Antibody Fv variants against a helix-turn-helix protein

The binder covers a mostly helical face of the target, a surface of mixed character: basic side chains lie under one antibody chain, acidic ones under the other, and greasy patches run between them. The target is a DNA-binding helix-turn-helix protein from an unclassified member of the Erysipelotrichaceae, and the sequence used may be only one domain of it. The binder is an antibody Fv, a heavy chain variable domain (HC) paired with a light chain variable domain (LC). Every structure and every ranking described here was computed, and nothing was measured.

Target sequence: MRQRTKHPATELTGMKLRELREKAGMTLRELANRSMIDFTYIKKIELGVSDPSIITLDILLQAMDLNLQDFFDSEYEYNFLQIEGNSEKNDI

Starting design, HC then LC: VH: QVKLVESGGGVVQPGRSLRLSCEASGFTDDSYWWHWVRQAPGKGLEWVAVIYVEDGDTYYADSVKGRFTISRDNSKNTVFMQMDSLRAEDTAVYYCHRQESMFQFKGEYWGQGTLVTVSS VL: DIQMTQSPSTLSASVGDRVTITCRASQSVGSFLAWYQQKAGKAPKLLIYKNSNLSSGVPSRFSGSGSETDFTLTISSLQPDDVATYYCQQARGNQWTFGQGTKVEIK

Predicted structure:
């Protein structure tokens, strides 16, 4: 099975999840208990080593009383993905 | 009284191995990142490796990956670093560094270091 | 791999001076940056964690600021006890890389 290469989106998502968890005063163990997601998997997501599914991310966020809209409505920029075939997109 | 004590340093030839130990005492909490950080003579700090004590998960700097192995014995509150295929550039004081808190970086502790010299 | 670049390499100032040390990351590290002080012959000591939080027992003349890629350690009024080498460290991911250090001296 081919290992997934690190991606800026995965790294940024992990960093932001960690900031939100620590801001909430919540330990990794506490988040694992509330979300019922494996402790080691959450830790690897925060380190940017594992790429979470949208479902996994939503479950973790809801364990912190947040949702996907809250997560993506932030000052972090996910402006590192490109859609081929339109040169105007990158100039704006 | 919280204390970290490193041991196992010494003088070895290139290509040989050493095993470092770091023993902790006075700690009552077990959810920690436990690092090795090294400092070559007259040089800056270089992060080497980490183990998360609770689950045994490990990460390494690229400069040592494949040659160094960090491990733990939680029953003895001790972390080890097996250093294989040693090179001259591995010469350094090796510090054991432990973060004790609900959040990383709070309640941090350092040992006094153990010197590893790799020379022919 | 995230490279951390400090400047200046060496800084010489008088007692009472405001001292500023900078640290630049090759990629964003968010707020996950720490500052350490190391005096000659001693193990390092944590000063600042998560960019701006003062570690326990650290004098209030030390402060950290910045975000993402550009960070600053400030000593508001340099004291003789502050003669040391200072390191930044990023902790965003699974590599805890240090800057190369800034040596602070009294004139």
């Amino acid at each position: 099975m081919r290992q997934r290469t690190k991606h800026p989106a995965t790294e940024l998502t992990g960093m932001k999840l960690r900031e939100l968890r620590e801001k909430a005063g919540m330990t990794l163990r506490e988040l694992a208990n509330r979300s019922m997601i494996d402790f080691t998997y959450i830790k690897k997501i925060e380190l940017g080593v594992s790429d979470p599914s949208i479902i996994t991310l939503d479950i973790l966020l809801q364990a912190m009383d947040l949702n996907l809209q809250d997560f993506f409505d932030s000052e972090y920029e996910y402006n590192f993905l490109q859609i081929e075939g339109n040169s105007e997109k990158n100039d704006i | 009284q919280v204390k970290l004590v490193e041991s196992g340093g010494g003088v070895v030839q290139p290509g040989r191995s050493l095993r470092l130990s770091c023993e902790a005492s006075g700690f009552t909490d077990d959810s920690y990142w436990w690092h090795w950080v090294r400092q070559a003579p007259g040089k800056g700090l270089e992060w080497v490796a980490v183990i998360y004590v609770e689950d045994g998960d490990t990460y390494y700097a690229d400069s040592v990956k494949g040659r160094f192995t960090i491990s733990r014995d939680n029953s003895k509150n001790t972390v080890f670093m097996q250093m294989d295929s040693l090179r001259a550039e591995d010469t350094a004081v090796y510090y054991c560094h432990r973060q004790e808190s609900m959040f990383q970086f709070k309640g941090e502790y350092w040992g006094q270091g153990t010197l590893v010299t790799v020379s022919s | 791999d995230i490279q951390m670049t400090q400047s200046p390499s060496t800084l010489s100032a008088s007692v009472g001076d405001r001292v500023t040390i900078t640290c630049r990351a090759s990629q964003s590290v968010g707020s996950f940056l720490a500052w350490y002080q190391q005096k000659a012959g001693k193990a390092p000591k944590l000063l600042i964690y998560k960019n701006s939080n003062l570690s326990s027992g650290v004098p209030s003349r030390f402060s950290g600021s910045g975000s993402e890629t550009d960070f600053t350690l400030t000593i508001s009024s340099l004291q003789p006890d502050d003669v040391a080498t200072y390191y930044c460290q990023q902790a965003r991911g699974n590599q805890w890389t240090f800057g190369q250090g800034t040596k602070v001296e009294i004139k």

Residues are numbered sequentially along each chain. In the starting model, the HC sat over the target's basic patch. HC S31 hydrogen-bonded to target R29, E54 formed a salt bridge with R29, D55 paired with K43 and hydrogen-bonded to T40, and D57 paired with K43 and K44. Among them, HC W33, Y52 and Y59 covered F39, L47, V49 and the lysine side chains. HC M102 and F103 reached T27 and E22. The LC faced the acidic side: K50 paired with target E22, R92 with E11, and S31 hydrogen-bonded to E19, while F32 lay against M15, R18 and E19. LC N94 hydrogen-bonded to K6, W96 covered L47, and the backbone of A91 hydrogen-bonded to R18.

Each variant below was built from the template, meaning the best design so far. A variant that ranked better became the new template; any other was set aside.

The first variant, HC Y59S/M102S/Q104Y, ranked far worse than the starting design, which remained the template. Tyrosine 59 had hydrogen-bonded to target K44 and covered L47 and V49, M102 had touched T27, and Q104 had only grazed R18. The model no longer placed the binder reliably, so the new contacts cannot be read. Serine is much smaller than tyrosine or methionine, and lost coverage is a plausible cause.

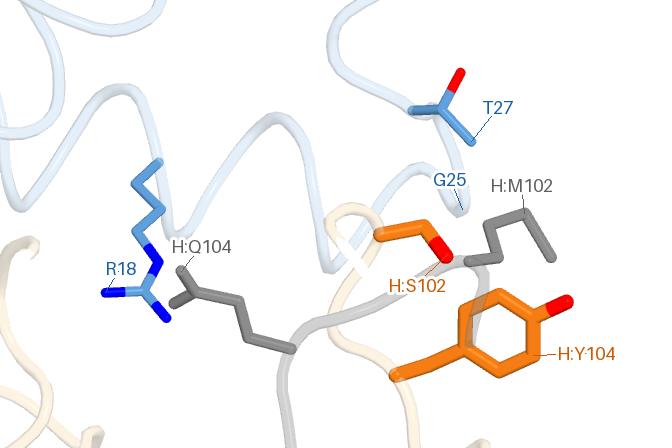
HC M102S and Q104Y near target R18, G25 and T27, laid onto the earlier design's pose, with old side chains gray, new ones orange and target residues blue. Each close-up shows one of several predicted models, with close polar atoms joined by dashes; the text follows the consensus of the predictions, so the two can differ.

HC S31R/Y52E with LC F32L came out far behind in the prediction, and the template was kept. The old residues had hydrogen-bonded to target R29 (HC S31), covered F39 and K43 (HC Y52) and packed against M15, R18 and E19 (LC F32). No dependable placement replaced them. The arginine probably added repulsion beside R29, though the three substitutions cannot be separated.

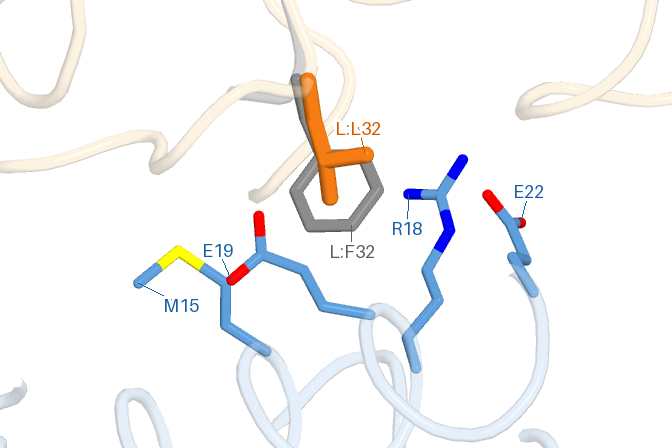
LC F32L beside target M15, R18, E19 and E22, laid onto the earlier design's pose.

HC D30G/Y59W with LC F32I was a much poorer predicted binder, so the template did not change. HC D30 had made no steady contact with the target, which draws attention to the other two positions. Isoleucine is as greasy as phenylalanine but lacks its flat aromatic ring, a possible reason for the loss at LC 32. Tryptophan kept an aromatic ring at HC 59, yet its new contacts could not be judged.

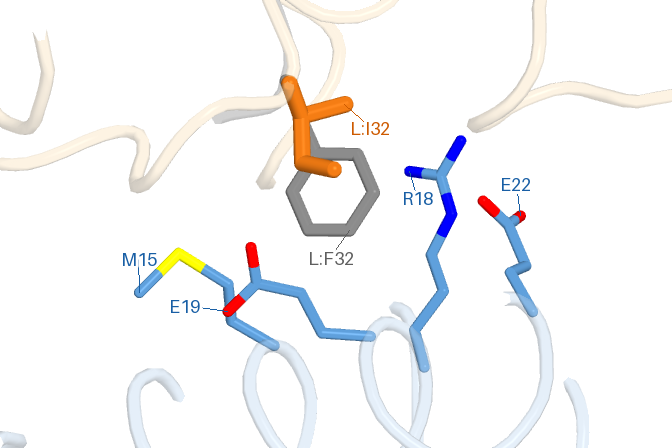
LC F32I beside target M15, R18, E19 and E22, laid onto the earlier design's pose.

HC F103L with LC G93P had far lower predicted affinity, and the template stood. HC F103 had packed against target E22, while LC G93 had made only marginal contact with L47. With the binder's placement uncertain, the contacts do not show which substitution did the damage.

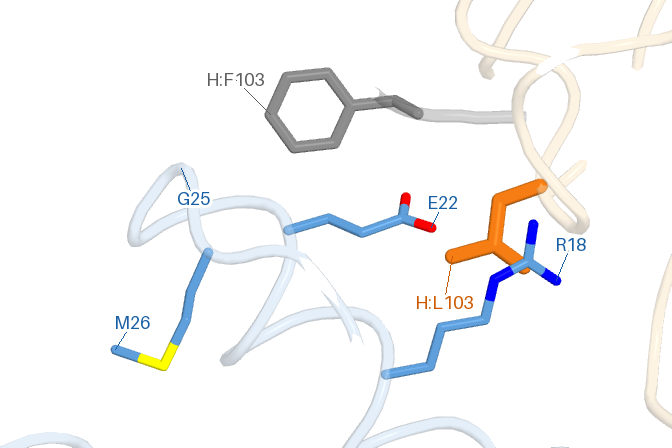
HC F103L near target R18, E22, G25 and M26, laid onto the earlier design's pose.

HC S31W/D55F/F103Y ranked far worse, leaving the template in place. Here the binder settled in a different pose: W31 packed on target M36, F55 on R29 and F39, and Y103 on Q62. The hydrogen bonds from D55 to T40 and from S31 to R29 were gone, as was the D55 salt bridge with K43. Replacing an acid with a neutral ring over a basic patch may have helped to dislodge the original arrangement.

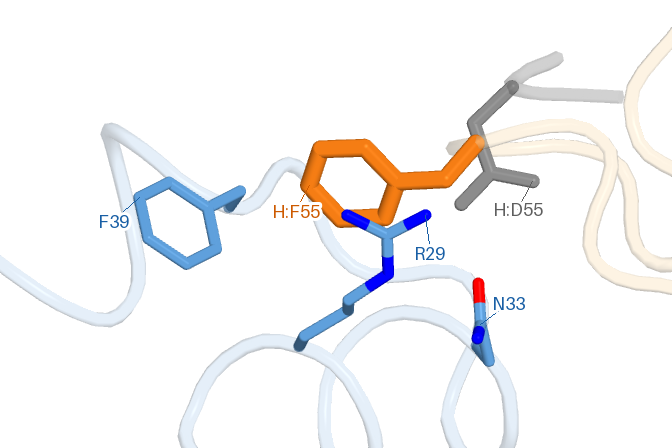
HC D55F near target R29, N33 and F39, with the old binder laid onto the new pose.

HC D55E with LC S31N was predicted to be strongly harmful, and the template was retained. HC D55 had bonded to target T40 and K43, and LC S31 to E19. Glutamate keeps the negative charge of aspartate but is longer, so charge alone may not be enough at HC 55. The LC change could equally have contributed, as no reliable pose was available to settle the matter.

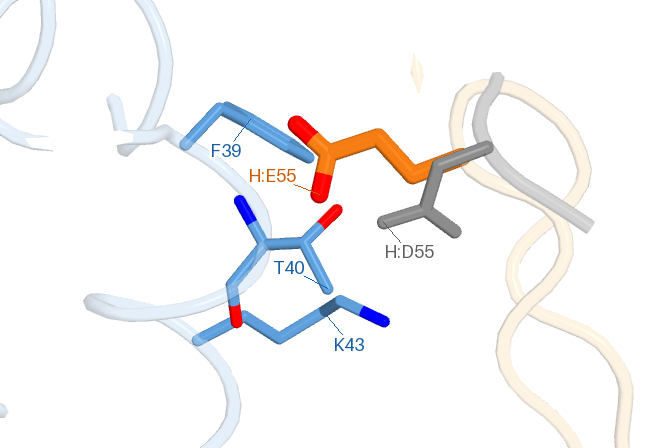
HC D55E near target F39, T40 and K43, laid onto the earlier design's pose.

HC F103L with LC F32K came out far behind the template, which was carried on unchanged. The LC phenylalanine had lain against target M15, R18 and E19, and the HC one against E22. Lysine gives up the aromatic ring for a flexible charged chain, a likely handicap beside M15 and R18. The model offered no trustworthy contacts for either new residue.

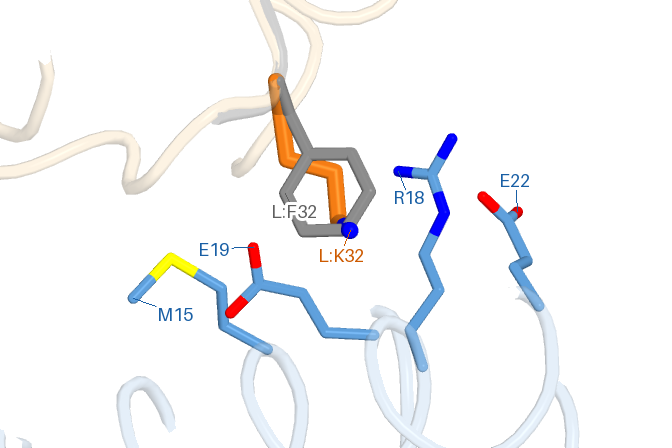
LC F32K beside target M15, R18, E19 and E22, laid onto the earlier design's pose.

HC Y52K/D57L/F103V was a far poorer predicted binder, and the template held. Y52 had covered target F39 and K43, D57 had paired with K43 and K44, and F103 had packed on E22. The variant removed a negative charge facing two lysines and added a positive one nearby, so repulsion is a reasonable inference. The pose was too uncertain to test it.

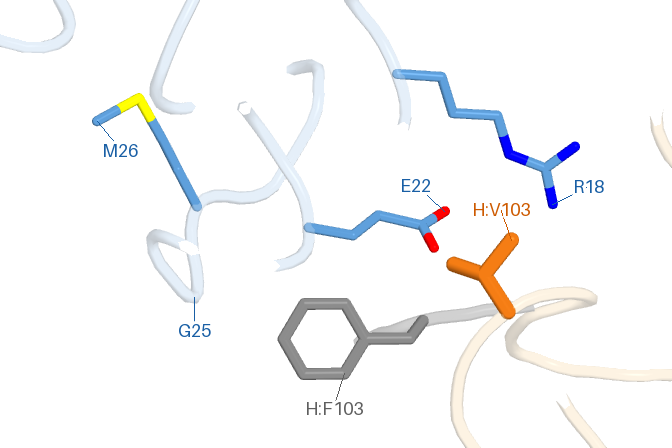
HC F103V near target R18, E22, G25 and M26, laid onto the earlier design's pose.

HC M102E with LC V29P/G93N ranked better than the starting design and became the new template. HC E102 kept the contact with target T27, added L28, and hydrogen-bonded to the backbone of L28. LC N93 hydrogen-bonded to the backbones of E11 and E46 and packed on E11 and L47, where glycine had barely reached L47. LC P29 stayed at the fringe of M15, as V29 had. The new polar contacts probably helped, but the three substitutions were not tested apart.

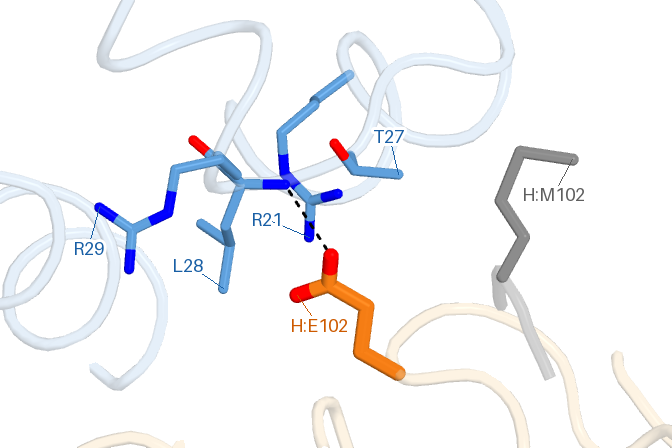
HC M102E near target R21, T27, L28 and R29, with the old binder laid onto the new pose.

LC S31H/N94F, built on that new template, had far lower predicted affinity and was set aside. S31 had hydrogen-bonded to target E19 through both backbone and side chain, and N94 had packed on L47 and V49. Both replacements put a larger ring where a small polar side chain had been, and crowding may explain the result. No reliable pose emerged to confirm it.

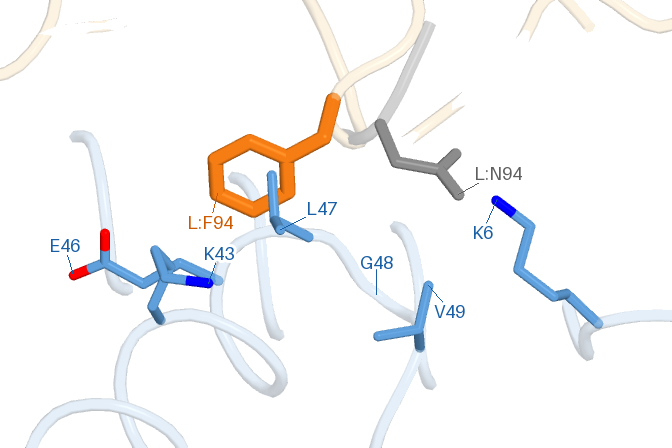
LC N94F near target K6, K43, E46, L47, G48 and V49, laid onto the earlier design's pose.

HC E54D with LC N93H ranked far worse, so the template stayed as it was. HC D54 preserved both the salt bridge with target R29 and the packing on F39. LC H93 still touched E11 but lost the hydrogen bonds to the backbones of E11 and E46 and the contact with L47, while LC R92 gained a hydrogen bond to the backbone of E11. The lost contacts point towards position 93, without proving that it was responsible.

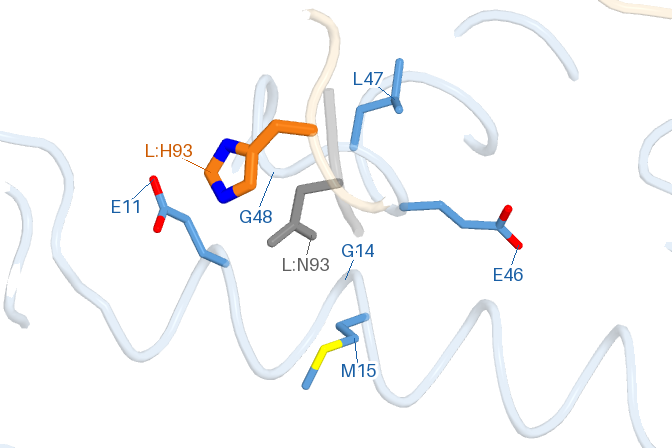
LC N93H near target E11, G14, M15, E46, L47 and G48.

HC Y52F with LC S31T came out ahead in the prediction and became the template. HC F52 still covered target F39 and K43, so the tyrosine hydroxyl appears dispensable there. LC T31 kept the backbone hydrogen bond to E19 but exchanged the side-chain hydrogen bond for packing on the same residue. Both changes were modest in size, and the contacts do not show how the gain was shared.

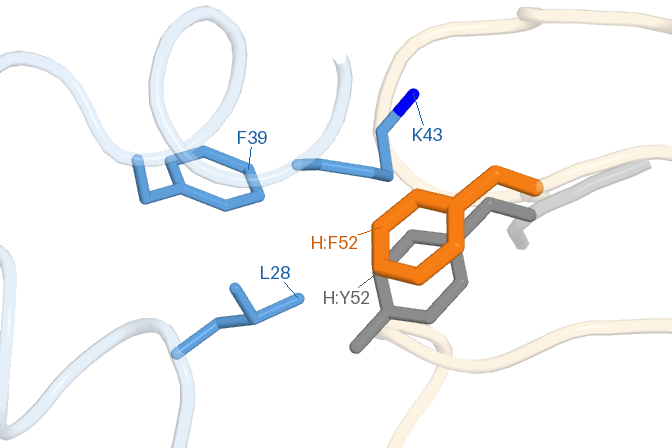
HC Y52F near target L28, F39 and K43.

HC D57T/G107S with LC R92Y was predicted to be severely harmful, and the template was not replaced. HC D57 had paired with target K43 and K44, and LC R92 had packed on M15; HC G107 had made no steady contact. Threonine carries no charge to answer the two lysines, a likely part of the loss. The resulting pose was too poorly defined to assess the LC tyrosine.

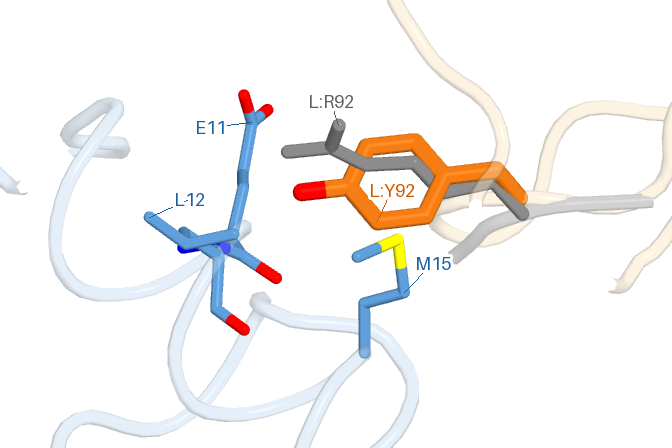
LC R92Y near target E11, L12 and M15, laid onto the earlier design's pose.

HC Y32E with LC R92L was a much poorer predicted binder, so the template was kept. HC Y32 had only brushed target R18, and E32 found no steady partner. LC L92 still packed on M15. Elsewhere, LC K50 no longer packed on E22 and LC N93 lost its hydrogen bonds to the backbones of E11 and E46, while LC Q27 gained one to E11. The damage thus appeared largely at neighboring residues, and its origin is unclear.

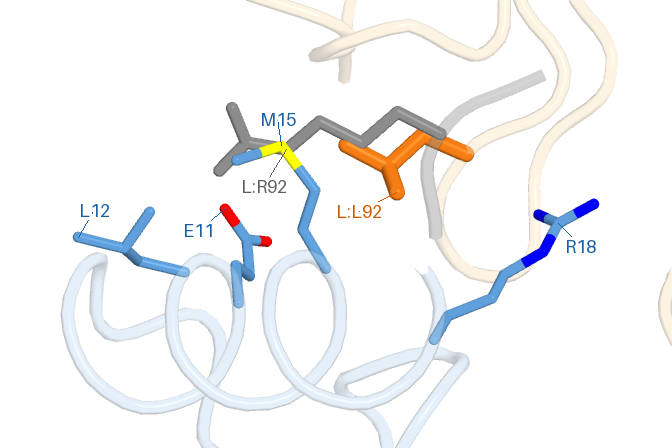
LC R92L near target E11, L12, M15 and R18.

HC D55T with LC F32L ranked far worse, and the template was unchanged. HC D55 had joined target T40 and K43, and LC F32 had covered M15, R18 and E19. Threonine cannot form the salt bridge with K43, and leucine has no aromatic ring; either loss could matter. The new placement was not dependable enough to weigh them.

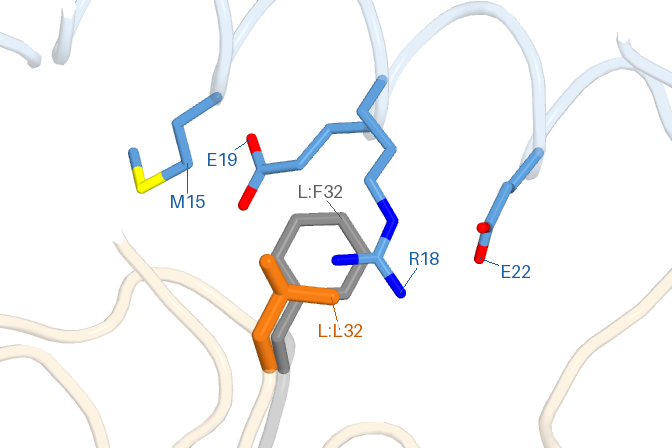
LC F32L beside target M15, R18, E19 and E22, laid onto the earlier design's pose.

LC T31I/F32L came out far behind, and the template stood. T31 had hydrogen-bonded to target E19 through its backbone and packed on it, beside the F32 contacts with M15, R18 and E19. Isoleucine is bulkier than threonine and has no polar group, which may suit the neighborhood of an acid poorly. The two LC changes remain entangled, with no reliable pose to compare.

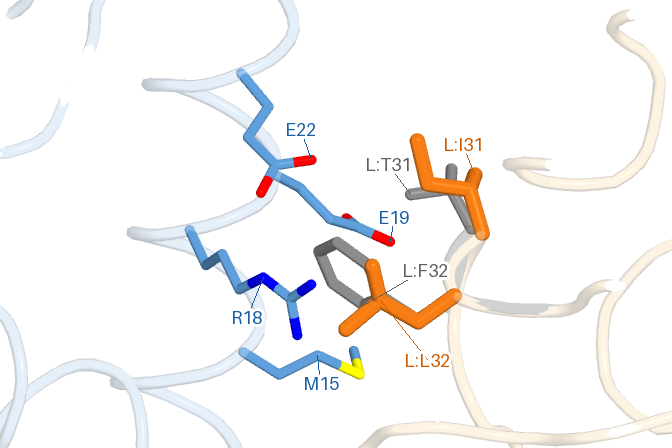
LC T31I and F32L beside target M15, R18, E19 and E22, laid onto the earlier design's pose.

HC F52K with LC G30S/N93D had far lower predicted affinity and did not displace the template. HC F52 had covered target F39 and K43, LC N93 had bonded to the backbones of E11 and E46, and LC G30 had sat at the edge of M15, E19 and Y76. The variant placed a lysine near K43 and an aspartate near E11 and E46, so like charges facing each other are a plausible cause. Its pose could not be trusted in detail.

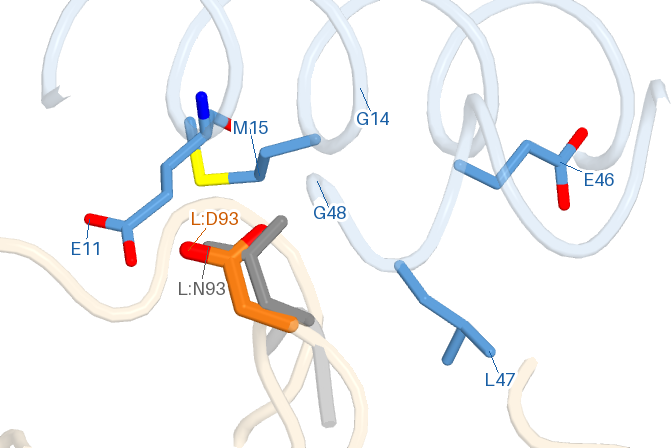
LC N93D near target E11, G14, M15, E46, L47 and G48, laid onto the earlier design's pose.

The best design overall was therefore the variant that brought in HC Y52F and LC S31T on top of HC M102E and LC V29P/G93N. It ranked far better than the starting design, and its interface was modelled with confidence. In this final model HC E102 also formed a salt bridge with target R21, and HC F103 packed on G25 and T27.

Final design, HC then LC: VH: QVKLVESGGGVVQPGRSLRLSCEASGFTDDSYWWHWVRQAPGKGLEWVAVIFVEDGDTYYADSVKGRFTISRDNSKNTVFMQMDSLRAEDTAVYYCHRQESEFQFKGEYWGQGTLVTVSS VL: DIQMTQSPSTLSASVGDRVTITCRASQSPGTFLAWYQQKAGKAPKLLIYKNSNLSSGVPSRFSGSGSETDFTLTISSLQPDDVATYYCQQARNNQWTFGQGTKVEIK

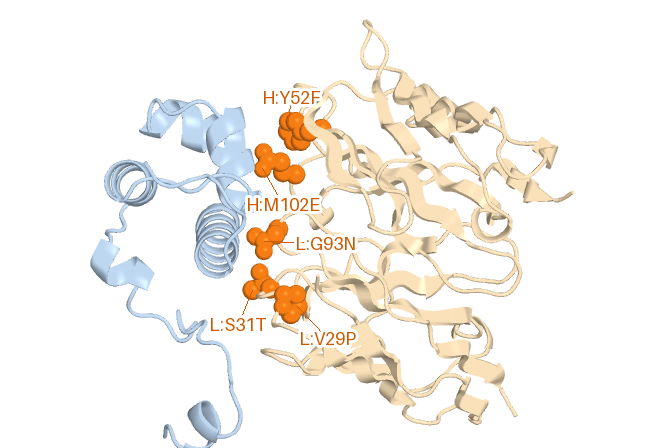
The whole final complex, with the target pale blue, the binder pale orange and the side chains that differ from the start shown as orange spheres.

The predictions favor a binder that answers the target's charges on both sides. Over R29, K43 and K44, they favor acids at HC 54, 55 and 57. At HC 55 every replacement tried, including glutamate, came in a variant that ranked far worse, so aspartate is the safest choice. At HC 57 the uncharged leucine and threonine fared no better. At HC 54 aspartate kept the contacts of glutamate, and its own effect is unresolved. HC 52 favors an aromatic residue over F39 and K43: phenylalanine was accepted, whereas variants with lysine or glutamate fell far behind. HC W33 was never varied and covers K43 and L47, so it is sensible to keep. Tyrosine at HC 59 and phenylalanine at HC 103 are also best left alone, though their replacements were never tested singly. Glutamate at HC 102 suits the stretch around R21, T27 and L28.

On the LC side, the clearest pattern is at position 32, where phenylalanine lies against M15, R18 and E19; leucine, isoleucine and lysine all appeared only in variants that ranked far worse. Position 31 favors a small residue with a hydroxyl group, serine or threonine, next to E19. Position 93 favors asparagine, which reaches the backbones of E11 and E46, over histidine or aspartate. Keeping K50 opposite E22, R92 against M15 and N94 near K6 and L47 is also advisable. What to avoid is added positive charge near R29 and K43, added negative charge near E11 and E46, and bulky replacements for the small LC residues at 31 and 94. Because most substitutions were made together, these are working preferences, and single changes would be the best way to test them.